The target was a thioredoxin family protein from Bacillaceae.

Target sequence: MDKVYFYTKENCSLCDDAEAFLEMFQQDYEFEIEKRDIYTNDDWLEKYHLLIPVITIKDIELDCEHVDYGTLQRTIEDNLPIRKR

Starting nanobody, numbered sequentially: QVQLVESGGGSVQAGGSLRLSCAASGNVSGILAIGWFRQAPGKEREGVAALDFERGSTYYADSVKGRFTVSLDNAKNTVYLQMNSLKPEDTALYYCAARVPYWDERLGQPMGKIYWGQGTQVTVSA

Here is the predicted structure of the unmutated complex.
Amino acid sequence: MDKVYFYTKENCSLCDDAEAFLEMFQQDYEFEIEKRDIYTNDDWLEKYHLLIPVITIKDIELDCEHVDYGTLQRTIEDNLPIRKR
Amino acid sequence: QVQLVESGGGSVQAGGSLRLSCAASGNVSGILAIGWFRQAPGKEREGVAALDFERGSTYYADSVKGRFTVSLDNAKNTVYLQMNSLKPEDTALYYCAARVPYWDERLGQPMGKIYWGQGTQVTVSA
Repeated sequence: MDKVYFYTKENCSLCDDAEAFLEMFQQDYEFEIEKRDIYTNDDWLEKYHLLIPVITIKDIELDCEHVDYGTLQRTIEDNLPIRKR
Repeated sequence: QVQLVESGGGSVQAGGSLRLSCAASGNVSGILAIGWFRQAPGKEREGVAALDFERGSTYYADSVKGRFTVSLDNAKNTVYLQMNSLKPEDTALYYCAARVPYWDERLGQPMGKIYWGQGTQVTVSA
């Protein structure tokens, strides 16, 4: 199953919005969400501490300036399989 | 909109000190986090130190802990990076950056925006 990486932290309303978008799209597309709290890993914190929420889909990385409903929808649609029902 | 202007870069010998300044102007009341990144030639940009106002904490990269100190002067809207015991490996272009929320009316949702300074060069000779 394809993985979507979600870099986040606590006390981040933008991160909460991004998570809700991912969970909504997961209803129609087949992927697993791997949630990564940046404060639990020094490498993630060093790379992403000002950029969160960050979502990685295949080779595409979307930071807080790019994580919106429409951009996520297009990126998921273009790169991840439709969920079979 | 936020504008960030760095200053204080320069050349020093190993073991020396420099203090970088980042003066913030514009709509500064909404800044969620502000800090410093650096990029050396041929390397990826890396975080150095930051103040995270959402969490109420300070972050330092392992490579600079104990040597660098980030601080804030609220009256001047200025963030400082005090760099002590400098090493040649600290040679890089240093950027100030701030994360700010804004409401994007076209998208109808809140978004994050990152404002970057122009960068200031720090060169540490052996």

All structures and binding effects were predicted from computer models of the interface, and none was measured.

The first variant put phenylalanine in place of the binder's Ile34 (CDR1), glutamate in place of Asp52 and isoleucine in place of Glu54 (both CDR2). Its predicted affinity trailed that of the starting design. Both original acids had formed salt bridges with the target's Lys9. Glu52 kept its bridge but lost the hydrogen bond to the target's Tyr39, and Ile54 made no steady contact. Phe34, like isoleucine, only grazed the target's Leu50. The weakened polar network may explain the decline, though no mutation was isolated.

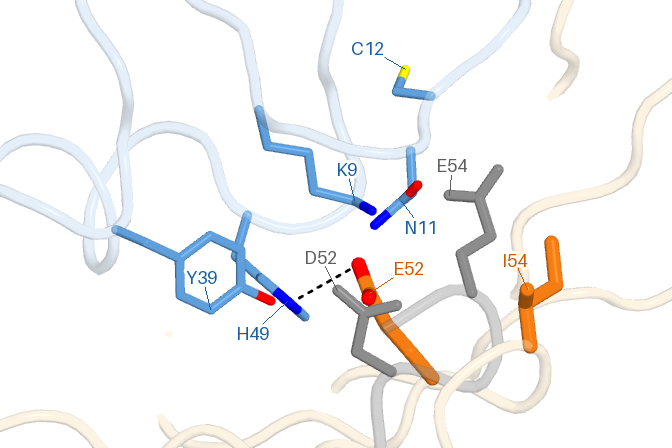
Glutamate in place of Asp52 and isoleucine in place of Glu54 near the target's Lys9 and Tyr39, with old side chains gray, new ones orange and target residues blue. Dashes in these pictures mark polar contacts in a single prediction; the description keeps to bonds found in a majority of the models.

Serine in place of Glu54, with arginine in place of Gly112 and leucine in place of Ile114 in CDR3, likely made a far looser binder. Gly112 had shared a backbone hydrogen bond with the target's Cys64, and Ile114 had rested against its Leu51, Cys64 and Glu65. The variant could not be placed reliably, so the cause stayed unresolved.

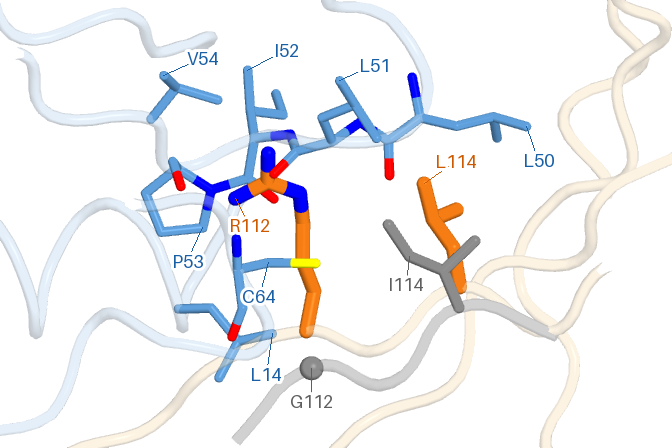
Arginine in place of Gly112 and leucine in place of Ile114, laid onto the earlier pose near the target's Leu50, Leu51 and Cys64.

For arginine in place of Tyr59, in CDR2, the short version was likely better binding. Tyrosine had lain against the target's Leu45, Glu46 and His49, whereas arginine touched Tyr39 and Leu45. A flexible, positive side chain plausibly suited this stretch, which also carries the acidic Asp42 and Glu46. This became the best design so far.

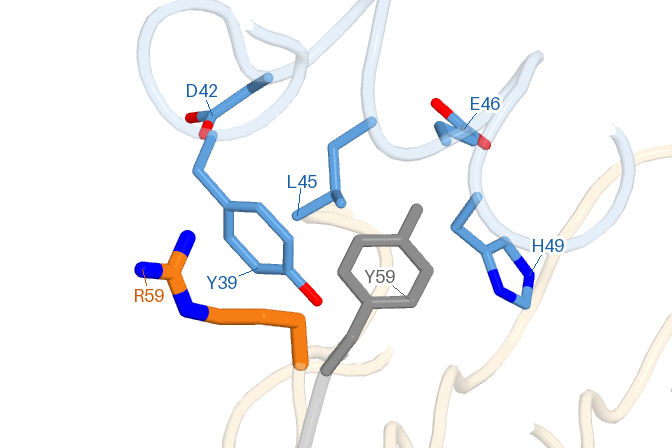
Arginine in place of Tyr59, with the target's Tyr39, Asp42, Leu45, Glu46 and His49.

Serine in place of Ala33, in CDR1, probably gave a much worse binder. Alanine had only brushed the target's Leu50, and the variant had no dependable bound structure. That light contact did not explain so large a drop.

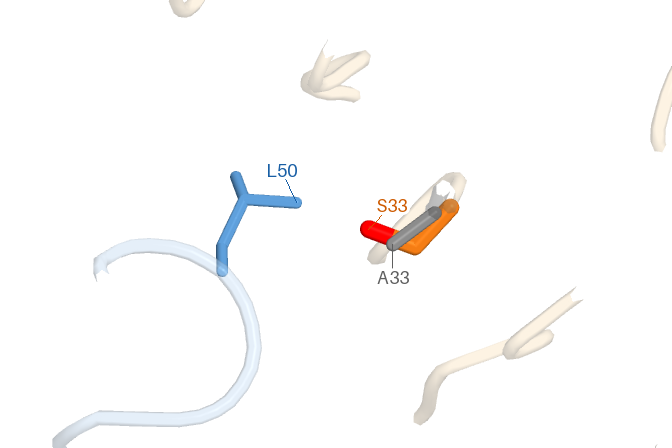
Serine in place of Ala33, laid onto the earlier pose beside the target's Leu50.

With isoleucine in place of Ser57 (CDR2), serine in place of Gly112 and valine in place of Ile114, the binder was predicted to bind more readily. Ile57 settled against the target's Tyr39, which serine had hardly reached. Ser112 gave up the backbone bond to Cys64 and made only faint contacts. Val114 kept the contact with Leu50 and the backbone hydrogen bond to Glu65, but no longer leaned on Leu51 or Cys64. The binder's Arg55 also gained contact with the target's Glu10 and Asn11. All three mutations were carried forward, their separate effects unknown.

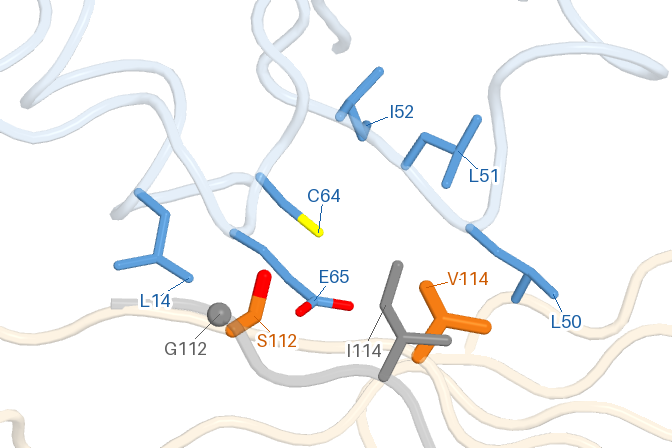
Valine in place of Ile114 and serine in place of Gly112, with the target's Leu14, Leu50, Cys64 and Glu65.

When isoleucine went back in place of Val114, predicted binding fell sharply. The larger side chain traded the target's Leu50 for Leu51 and Cys64, while the binder's Arg99 lost contact with Ile52 and its Lys113 with Glu65. In this background, the extra carbon apparently disturbed how CDR3 sat.

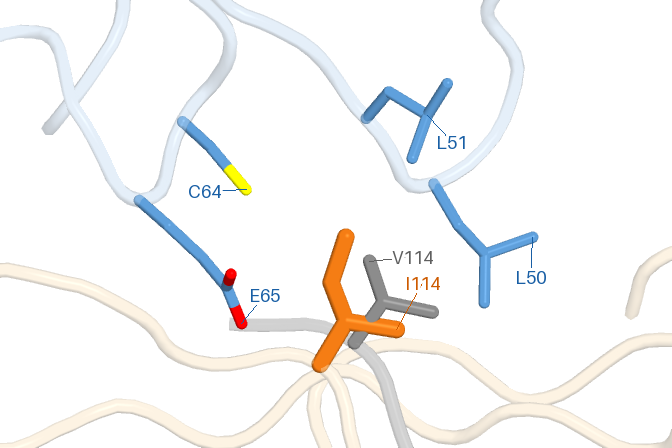
Isoleucine in place of Val114, with the target's Leu50, Leu51, Cys64 and Glu65.

The predicted affinity with leucine in place of Met111, in CDR3, roughly equalled that of the best design so far. Leucine kept methionine's contacts with the target's Val67 and Asp68, though not Glu65. The binder's Ser112 gained backbone bonds to Cys64 and Glu65, while its Pro110 left Leu14, perhaps an even trade. Methionine stayed.

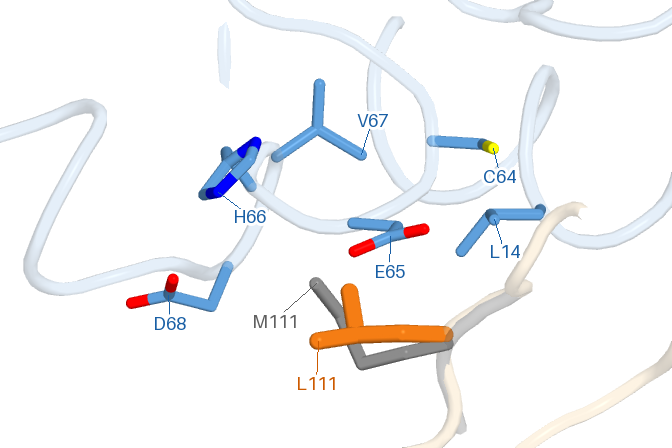
Leucine in place of Met111, with the target's Glu65, Val67 and Asp68.

Glutamine in place of Leu32 (CDR1), leucine in place of Ser112 and proline in place of Lys113 likely loosened binding greatly. Leu32 and Ser112 had skimmed the target's Leu14, and Lys113 had lain along Glu65. No trustworthy binding arrangement emerged. Added bulk or a proline-constrained backbone could have upset CDR3, but the effects could not be separated.

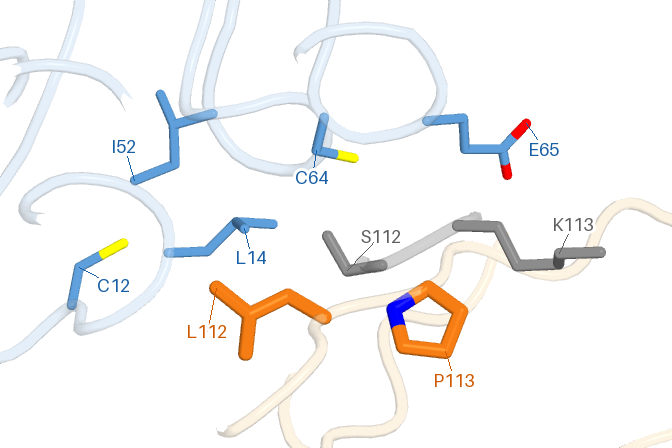
Leucine in place of Ser112 and proline in place of Lys113, with the target's Leu14, Cys64 and Glu65.

Restoring tyrosine in place of Arg59 meant, in short, likely worse binding. In the best design so far, arginine formed a salt bridge with the target's Asp42. Tyrosine kept the Leu45 contact, touched His49 and hydrogen-bonded to the backbone of the target's Glu46, but could not pair charges. Arginine had now been favored in two backgrounds.

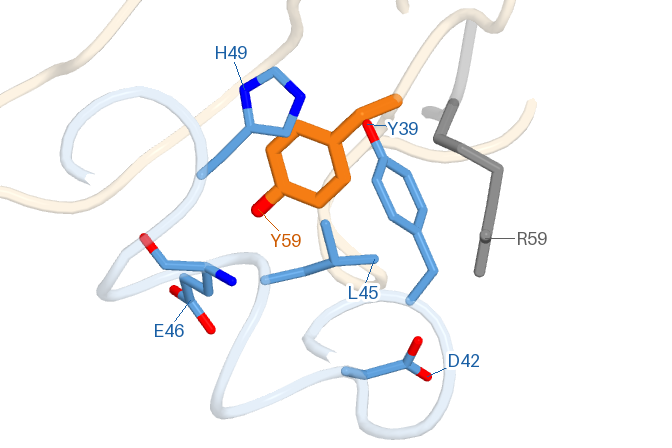
Tyrosine in place of Arg59, with the target's Asp42, Leu45, Glu46 and His49.

Aspartate in place of Glu54 probably produced a far poorer binder. The salt bridge with the target's Lys9 survived, but the binder's Arg55 lost its hold on Glu10 and Asn11. Charge alone was seemingly not enough, and the shorter acid may have shifted the loop to reach the lysine.

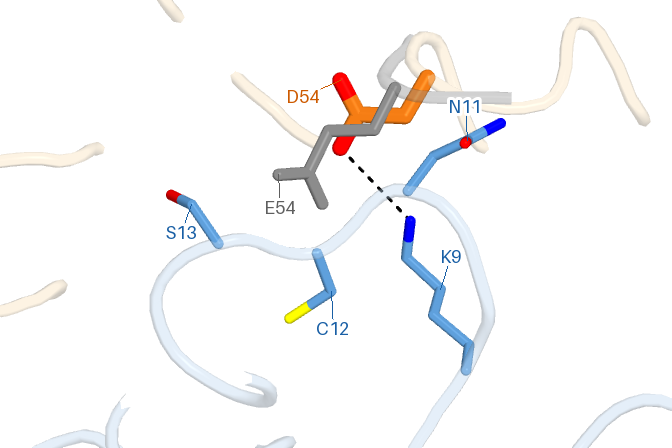
Aspartate in place of Glu54, with the target's Lys9 and Asn11.

Given histidine in place of Arg55, in CDR2, the binder was expected to bind much less readily. Arginine had spanned the target's Glu10, Asn11 and Tyr39, forming a salt bridge with Glu10. The variant's position on the target was uncertain, but histidine, shorter and mostly neutral, would struggle to do the same.

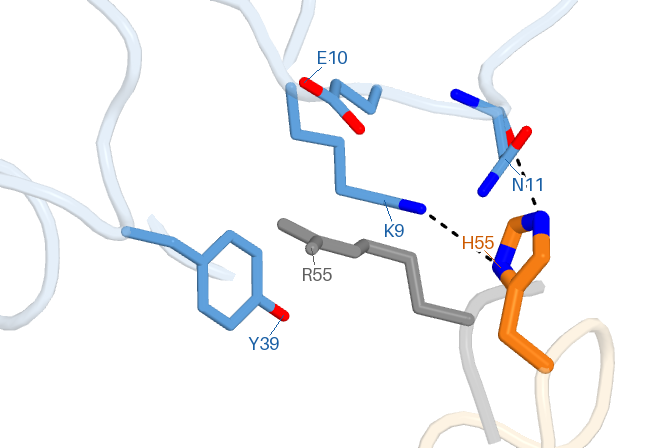
Histidine in place of Arg55, with the target's Glu10, Asn11 and Tyr39.

With leucine in place of Ala33, predicted binding went down steeply. Leucine pressed against the target's His49 and Leu50, which alanine had only brushed, but the binder's Ala50 lost contact with His49 and its Asp52 with Tyr39. The added bulk may have displaced CDR2, although size would not explain the earlier serine result.

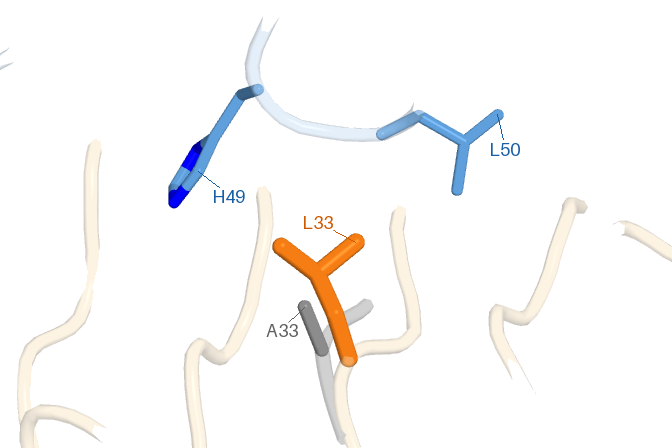
Leucine in place of Ala33, with the target's His49 and Leu50.

The computed affinity with threonine in place of Arg55 fell short of the best design so far. Threonine only just reached the target's Lys9, Glu10 and Asn11, and both the salt bridge and the Tyr39 contact disappeared. As with histidine, this suggested a need for length and positive charge.

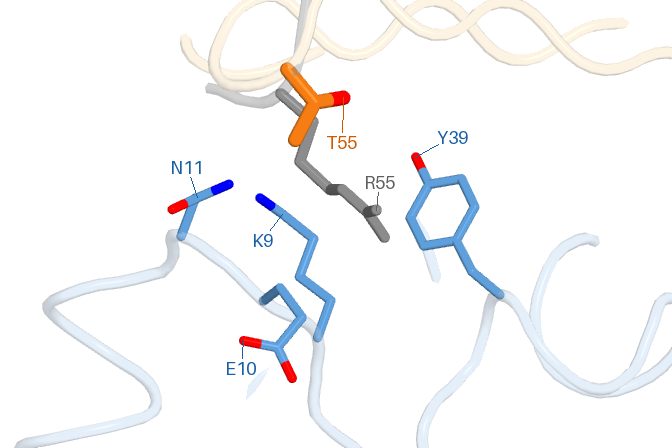
Threonine in place of Arg55, with the target's Lys9, Glu10, Asn11 and Tyr39.

Leucine in place of Ser112, on its own, likely made a far looser binder. It turned faint contacts with the target's Leu14 and Cys64 into firm ones, yet over in CDR2 the binder's Asp52 sat less closely against Lys9 and Tyr39. A large side chain here may have tilted the whole nanobody.

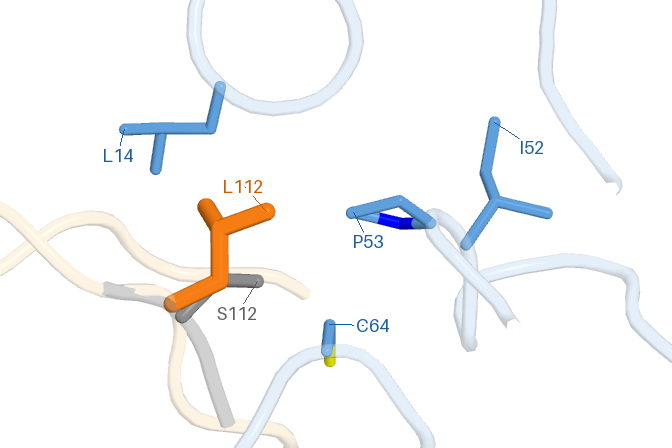
Leucine in place of Ser112, with the target's Leu14, Ile52 and Cys64.

For lysine in place of Ala33, the summary was likely much worse binding. Where alanine had sat near the target's His49 and Leu50, lysine formed a salt bridge with the target's Glu46 and hydrogen bonds to the backbone of Glu46 and Lys47, but in a different binding orientation. Serine, leucine and lysine had all fared badly, suggesting that this position needed to be both small and nonpolar.

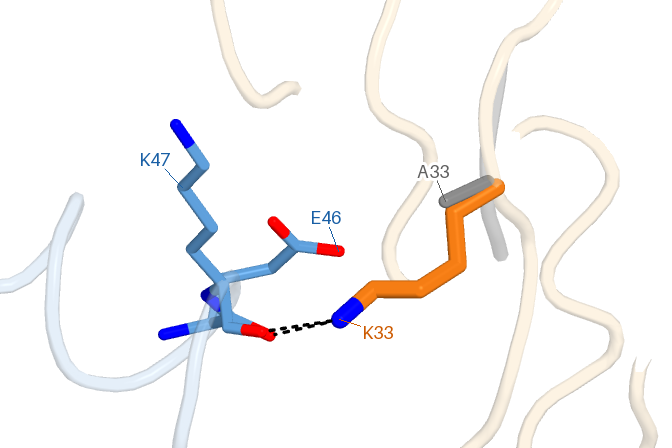
Lysine in place of Ala33, with the old binder laid onto the new pose beside the target's Glu46 and Lys47.

Serine in place of Glu54, this time alone, probably gave a much weaker binder. It removed an acid paired with the target's Lys9, and the complex could not be modelled with confidence. Together with the aspartate result, this implied that both glutamate's charge and its reach mattered.

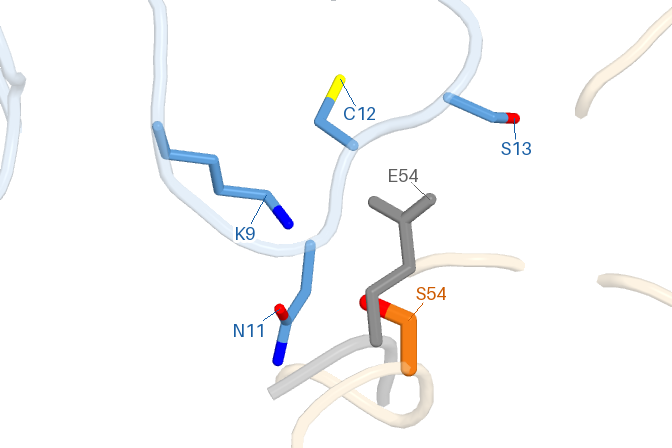
Serine in place of Glu54, laid onto the earlier pose near the target's Lys9 and Asn11.

With alanine in place of Ser112, the binder was predicted to engage the target more readily. Serine had hovered near the target's Leu14, Ile52, Cys64 and Glu65, whereas alanine nestled against Cys64. The binder's Arg99 also moved away from the like-charged Lys9, though its Arg55 lost contact with Glu10. A methyl group seemed to suit this largely nonpolar spot without leucine's bulk. This became the best design so far.

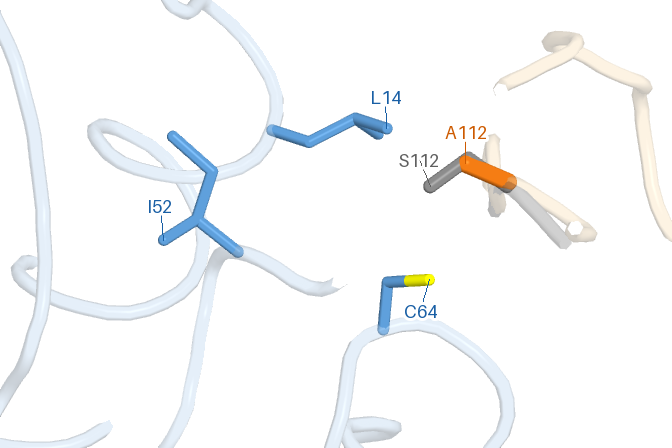
Alanine in place of Ser112, with the target's Leu14, Ile52 and Cys64.

When glutamine stood in place of Arg99, in CDR3, predicted binding went down. Arginine had lain against the target's Leu50 and Ile52 and hydrogen-bonded to the Ile52 backbone. Glutamine bonded to the backbone of both and touched Cys64, but lost the close fit against them. Arginine's long hydrocarbon stem may have been worth more than the added polar contact.

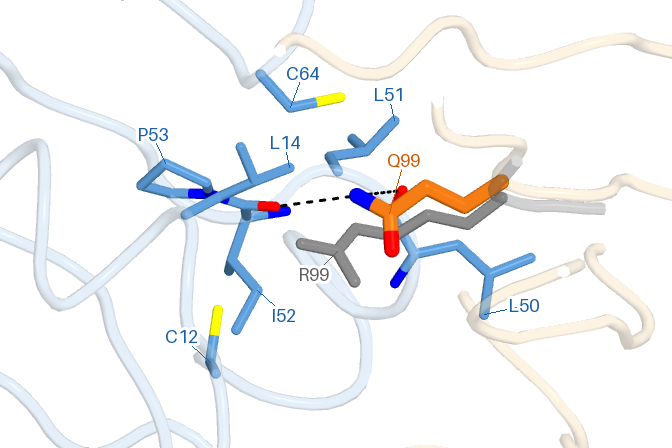
Glutamine in place of Arg99, with the target's Leu50, Ile52 and Cys64.

The best design overall carried isoleucine in place of Ser57, arginine in place of Tyr59, alanine in place of Gly112 and valine in place of Ile114. Its interface was modelled confidently, and it was predicted to bind far better than the starting nanobody.

Final sequence: QVQLVESGGGSVQAGGSLRLSCAASGNVSGILAIGWFRQAPGKEREGVAALDFERGITRYADSVKGRFTVSLDNAKNTVYLQMNSLKPEDTALYYCAARVPYWDERLGQPMAKVYWGQGTQVTVSA

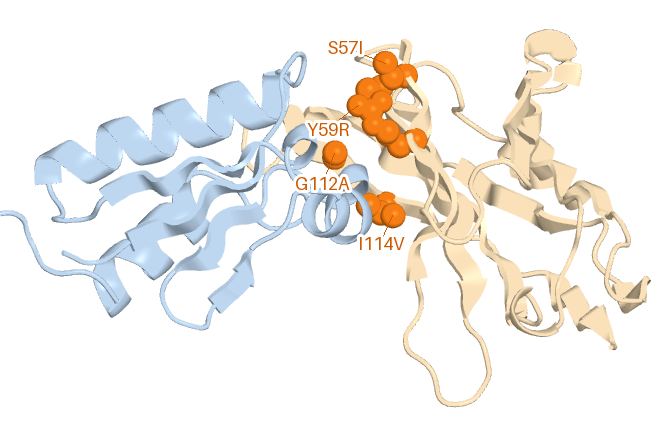
The whole final complex, with the target pale blue, the binder pale orange and side chains that differ from the start as orange spheres.

Against this target, the predictions favored a CDR2 that met the target's Lys9 with two acids, Asp52 and Glu54, and covered its Tyr39 with Arg55, Ile57 and Arg59. Glutamate at 54 and both arginines were supported by single mutations, while Asp52 and Ile57 were only tested alongside others.

In CDR3, they favored arginine at 99 against the target's Leu50 and Ile52, alanine at 112 against Cys64, and valine at 114 beside Leu50, with a backbone bond to Glu65. Methionine or leucine served at 111, over Val67 and Asp68. In CDR1, alanine at 33 outperformed every replacement tried.

The predictions argued against shortening or neutralizing the charged side chains at 54, 55, 59 and 99, and against extra bulk at 33, 112 or 114, where new local contacts came with losses elsewhere or a different binding orientation.